Side-chain edits in a minibinder for octaprenyl diphosphate synthase

The surface covered by this binder is a mostly helical face of octaprenyl diphosphate synthase from Gammaproteobacteria, where leucines and aromatic residues lie beside a cluster of aspartates. The binder has 64 residues and three helices. Every structure and outcome here is computed, and none comes from measurement.

Target sequence: MANADAATQDALRLFGLHIGTAFQLIDDALDYDGDAVSLGKNVGDDLAEGKPTLPLIHAMTQCSESETKLIRECLSNKTPLLPDTLAQVISIIRESGSLEYTRAKAQEQATLALSKLSLLPPSVYRDALHTLAEFSVARNV

Starting binder: RRHLTPREFKRRFPPIVADAAERLASSDDDDDEDSLLARALVEIYGVFERAFRRSRFFRRLLRR

Here is the predicted structure of the unmutated complex.
Amino acid sequence: MANADAATQDALRLFGLHIGTAFQLIDDALDYDGDAVSLGKNVGDDLAEGKPTLPLIHAMTQCSESETKLIRECLSNKTPLLPDTLAQVISIIRESGSLEYTRAKAQEQATLALSKLSLLPPSVYRDALHTLAEFSVARNV
Amino acid sequence: RRHLTPREFKRRFPPIVADAAERLASSDDDDDEDSLLARALVEIYGVFERAFRRSRFFRRLLRR
């Protein structure tokens, strides 16, 4: 009885950890989403703040040495992030498939969350948690 | 097609979260697995609601 409660609590803890990670990865991808530029003003805030999030990290593994050097200079905050430079980095992220890669990693986290949830008995609350996990990674805007 | 908009998120979850909270307030059995799931739903929804309100996506949508 106490062991069953502990296993259930651990599964729910891991579920929360995985969907929280998935939610954050989608938020990181949205920071560089070009369609979001037409809706808002602050594209590339993570780059401007020197935060190396997954879209940027992955782009650095896919782009040229000169492009990697450019991104590193932006992250060091040695100079102000000019609009042309920001546009260039966004183009690198998009052309390297890094937004798609980041969304795929978020989906992996949601799948892990659902695997923990499947260990629990059916209920309307489990159904709601399942829908929440799907929501965490299905956001497009 | 199963994608939820922020409006659908707010519509679909508050009733089930309220139901979960009511169950927890009236339940005598803290070891019930449904009570653990209800508690998890209330807690995780609260975390997501706070994170969602702070997200760049949600703020952009609200400013339209």

Each step edits the best design so far and is compared with it. Target residues are always marked as such, and all others belong to the binder.

Step 1. F57, in helix 3, rests against target L30 and V141. Will the target be bound less tightly after F57->P?

Result: No, about equally tightly in the prediction, and F57 stays. Proline keeps only the contact with target V141, which suggests that the ring adds little here.

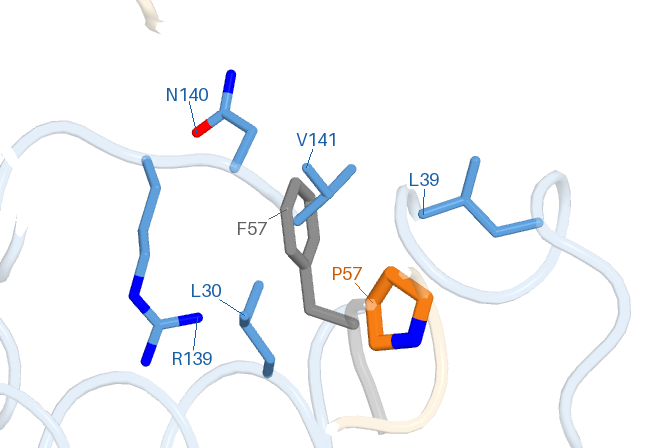
F57->P near target L30, L39 and V141, with the old side chain gray, the new one orange and target residues blue. Throughout, dashed lines are the polar contacts of just the one model drawn; the text counts only contacts that most of the models share.

Step 2. In helix 2, A40 touches target L12, while F52 meets target F23 and F135. If A40->L + F52->Y were made, would you expect a stronger or weaker binder?

Result: Weaker, as modelled, so neither edit is kept. L40 extends to target F15 and L129, but Y52 has no lasting contact. Crowding at 40 or the added hydroxyl at 52 could be responsible.

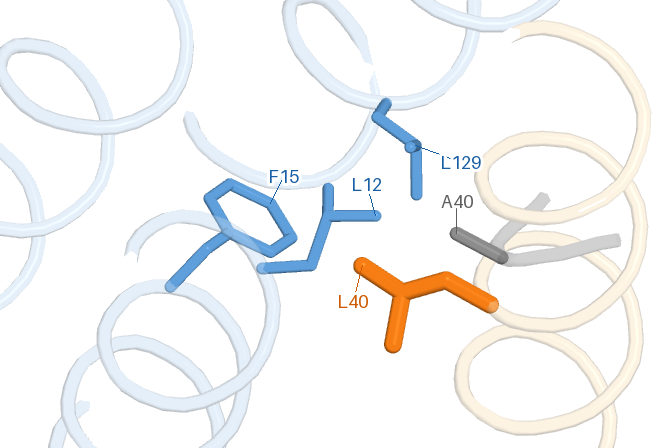
A40->L beside target L12, F15 and L129.

Step 3. L37, in helix 2, lies among target L12, L120 and Y125. Is this binder improved by L37->K?

Result: It appears not; predicted binding worsens sharply, and L37 stays. The binder can no longer be placed reliably, probably because lysine brings a charge into a nonpolar pocket.

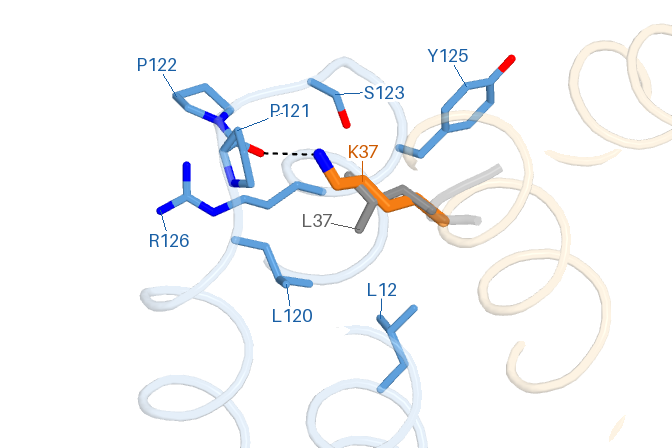
L37->K among target L12, L120 and Y125.

Step 4. D19, in helix 1, hydrogen-bonds to target Y125. Would D19->W be considered an affinity-maturing edit?

Result: No, it greatly erodes predicted affinity and is discarded. No dependable binding arrangement emerges. Tryptophan cannot accept a hydrogen bond as aspartate does, and its bulk may not fit.

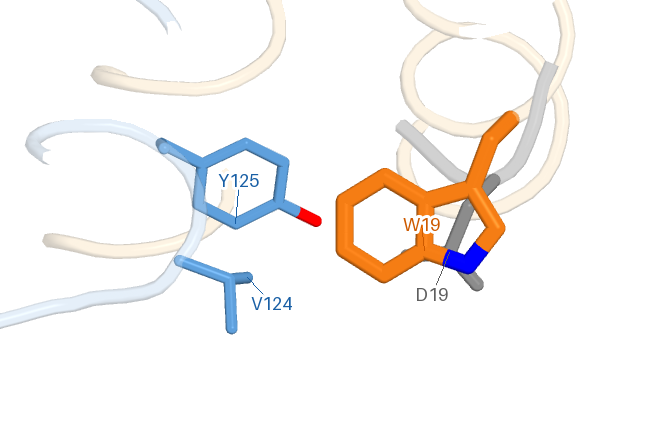
D19->W next to target V124 and Y125.

Step 5. E33, in helix 2, leans on target P121. Would passing over E33->L mean missing a better binder?

Result: No, it is predicted to bind about the same, so E33 remains. Leucine also touches target P121, while F57 and R60 gain contacts with target K41 and G40, respectively. The charge at 33 seems dispensable.

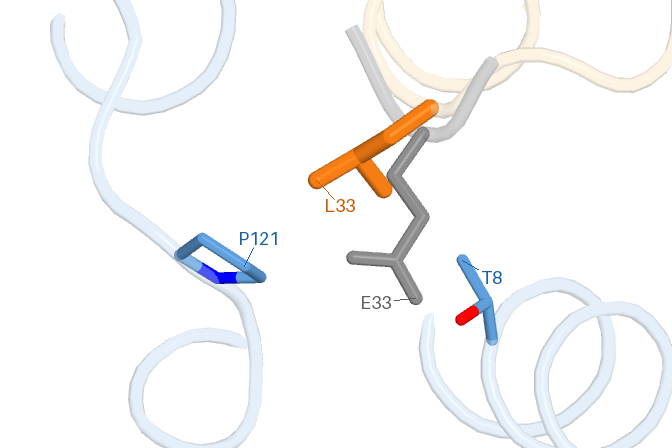
E33->L with target T8 and P121.

Step 6. R12, in helix 1, has no consistent partner on the target. Will the target be bound less tightly after R12->Y?

Result: No, more tightly according to the prediction, and the edit is carried forward. Y12 lies against target T131, and L4 shifts there from target F135. R56 gains a hydrogen bond to the target backbone as H3 loses one. The flat ring plausibly offers a steadier packing surface than flexible arginine.

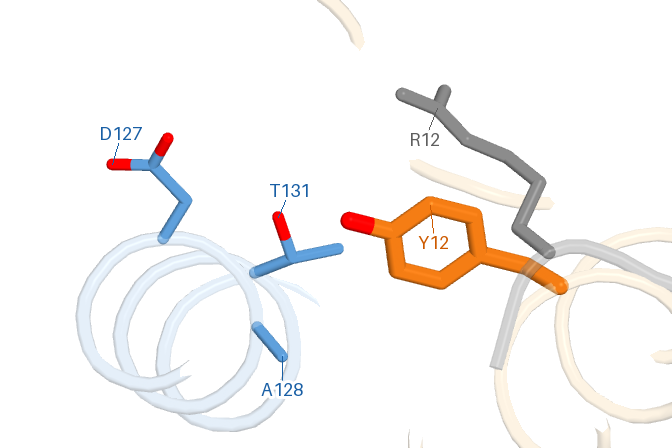
R12->Y near target D127, A128 and T131.

Step 7. R23, in helix 1, touches target Y125, and L41, in helix 2, sits against target Y125, A128 and L129. Would R23->A + L41->K give a stronger or weaker binder?

Result: Much weaker, as computed, with no trustworthy placement, and both edits are dropped. Burying lysine's charge is a likely cause, though losing the R23 contact may also matter.

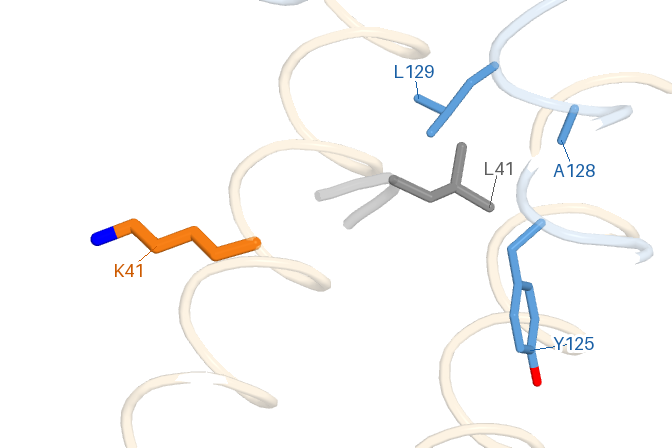
L41->K near target Y125, A128 and L129, with the variant laid onto the earlier design's pose.

Step 8. L41 therefore still nestles against target Y125, A128 and L129. Is this binder improved by L41->W?

Result: It appears not; modelled binding falls steeply, and leucine stays. The binder's position becomes uncertain. Tryptophan is hydrophobic too, so the likely problem is its size.

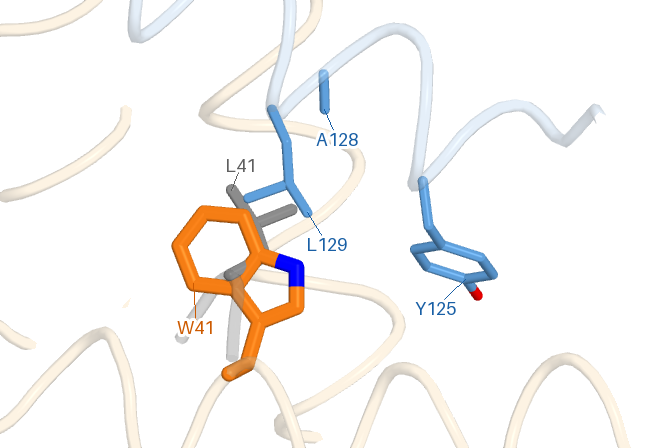
L41->W against target Y125, A128 and L129.

Step 9. Loop residue D31 holds no steady contact, and A51, in helix 2, touches target F23. Would D31->G + A51->V count as affinity maturation?

Result: No, predicted affinity declines, and the pair is set aside. G31 grazes target D5, V51 still meets target F23, and R56 stops packing against target D27. Branched valine may suit the helix less well than alanine, but this step cannot separate the edits.

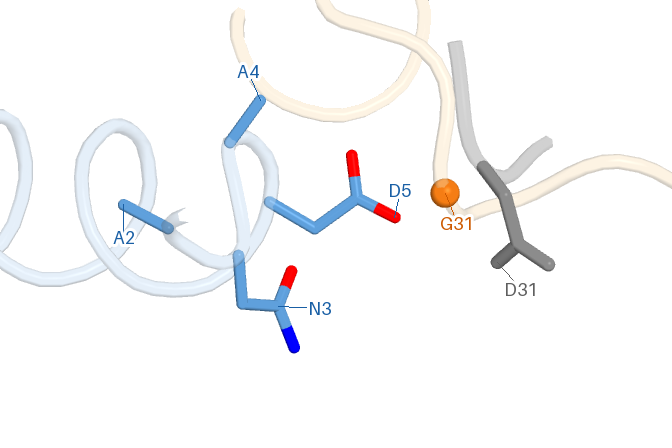
D31->G near target A2, N3, A4 and D5.

Step 10. In the best design so far, F52 of helix 2 only brushes target F23. Would leaving out F52->I mean missing a better binder?

Result: No, computed binding is about the same, and F52 stays. Isoleucine settles against target F23, while R56 trades a salt bridge with target D27 for one with target D45. An aromatic ring seems unnecessary at 52.

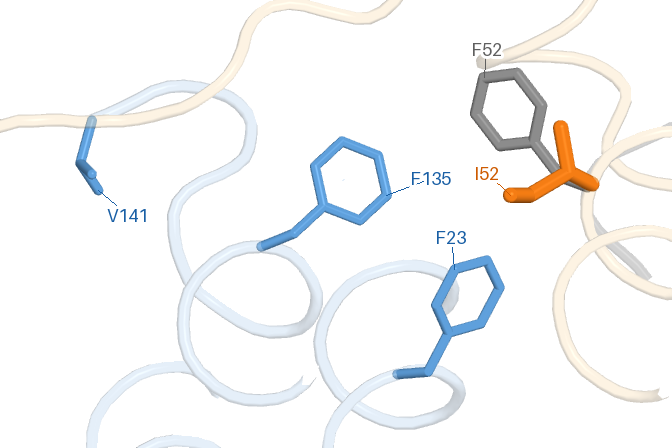
F52->I with target F23, F135 and V141.

Step 11. R64, at the binder's end, lightly touches target V37, L39 and G40. Will the target be bound less tightly after R64->S?

Result: No, about equally tightly in the model, and the edit is not adopted. Serine makes no stable contact, and R56 lets go of target D27. Neither loss appears to cost much.

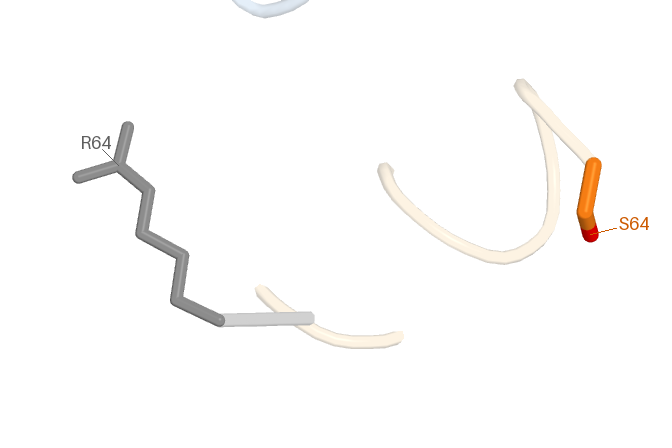
R64->S, with the old binder laid onto the new pose and no target residue close enough to draw.

Step 12. R1, at the binder's start, skims target E134, and I44, in helix 2, contacts target F15, G16 and L129. Would you expect a stronger or weaker binder from R1->Q + I44->R?

Result: Far weaker, by prediction, so neither edit survives. No reliable complex is found. Forcing a long, charged arginine into the nonpolar patch at 44 is the likelier cause, although neither edit is tested alone.

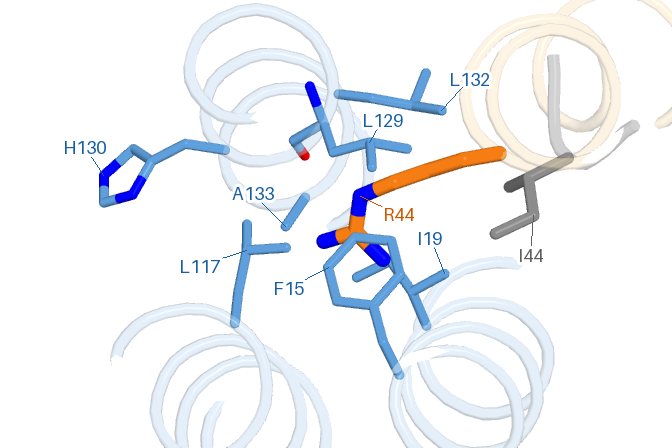
I44->R near target F15, I19, L129 and L132, with the variant laid onto the earlier design's pose.

Step 13. Y12 rests on target T131, and R63, in helix 3, just reaches target N42. Is this binder improved by Y12->L + R63->A?

Result: It appears not; predicted binding worsens, and both edits are discarded. Neither new residue holds a contact, and L41 and R56 lose packing against target Y125 and D27, respectively. Leucine may be a poor substitute for the ring, though the edit at 63 could contribute.

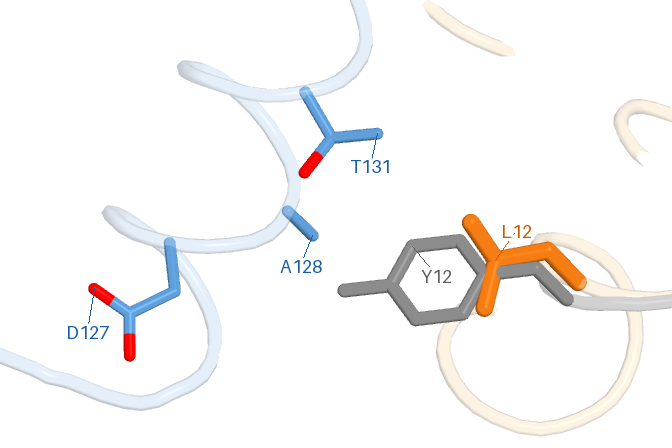
Y12->L near target D127, A128 and T131.

Step 14. Loop residue D32 has no regular target partner, while I44 lies against target F15, G16 and L129. Would D32->S + I44->Q be considered affinity-maturing?

Result: Yes, predicted affinity rises, and both edits are carried forward. Q44 retains target F15 and L129, S32 remains unengaged, and D34 now touches target Y125. Uncharged glutamine apparently fits where arginine may not, but the contacts neither explain the gain clearly nor assign it to one edit.

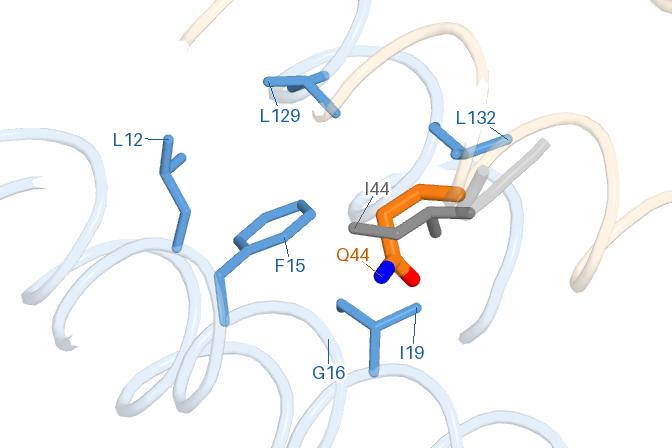
I44->Q among target F15, G16 and L129.

Step 15. Loop residue D31 now sits near target D5, another negative charge. Would skipping D31->G mean missing a better binder?

Result: No, expected binding is about the same, so D31 stays. Glycine brushes target A2, N3 and A4, and relieving the repulsion seems to bring little. This points toward A51->V as the liability in step 9, although the surrounding design has since changed.

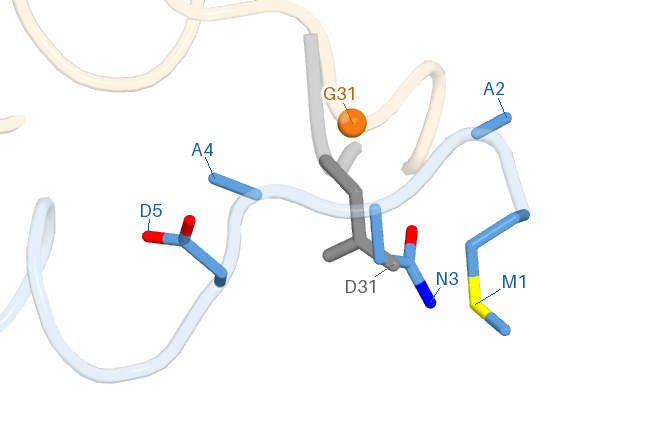
D31->G beside target residues M1 through D5.

Step 16. A40, in helix 2, presents its methyl group to target L12. Will the target be bound less tightly after A40->M?

Result: Yes, less tightly as predicted, and alanine stays. Methionine adds contacts with target F15, G16 and L129, but Q44 loses target F15, and D34 and L41 lose target Y125. A larger residue here probably displaces its neighbours, which would also fit step 2.

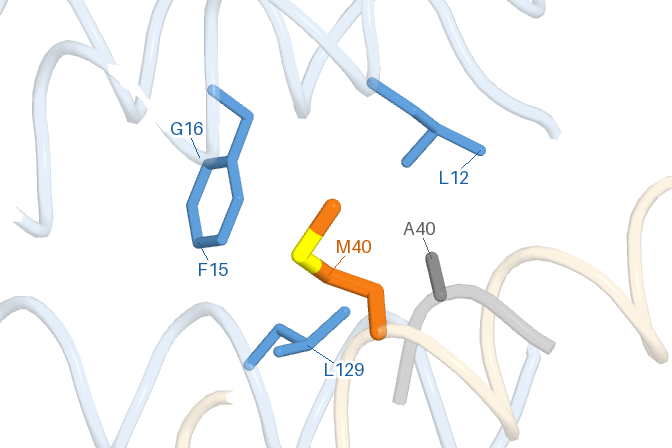
A40->M against target L12, F15, G16 and L129.

Step 17. F13, in helix 1, contacts target A128, T131 and L132. Would F13->M give a stronger or weaker binder?

Result: Stronger, as modelled, and the edit is kept. Methionine touches only target A128, but P6, F9 and I16 gain contacts with target F135, T131 and Y125, respectively. F48 loses target S136, and F52 loses target F135. The flexible side chain may let helix 1 seat more snugly.

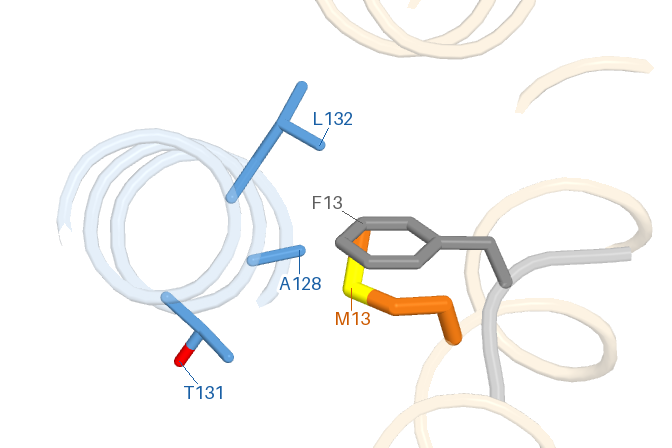
F13->M near target A128, T131 and L132.

The best design overall carries R12->Y + F13->M + D32->S + I44->Q. It is predicted to bind far better than the starting binder, and its interface is modelled with confidence.

Final binder: RRHLTPREFKRYMPPIVADAAERLASSDDDDSEDSLLARALVEQYGVFERAFRRSRFFRRLLRR

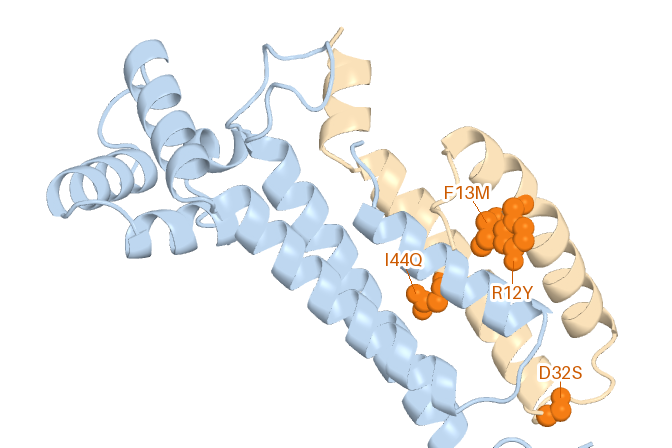
The final complex, with the target pale blue, the binder pale orange and side chains that differ from the start as orange spheres.

The predictions favor a binder built around target Y125 and the nearby nonpolar surface, with leucines at 37 and 41, a hydrogen-bonding aspartate at 19 and a small alanine at 40. Along target A128 and T131, they prefer tyrosine at 12 and flexible methionine at 13. Glutamine at 44 is favored together with serine at 32. F9 and F48 cover target L132 and F135, and R56 and R60 pair with the target's aspartates, though no edit tests these positions.

The predictions argue against positive charge at 37, and probably at 41 and 44, as well as extra bulk at 19, 40, 41 and perhaps 51. The single edits at 31, 33, 52, 57 and 64 make little difference. On this surface, the predictions favor a side chain that lets its neighbours pack well over one that simply touches more of the target.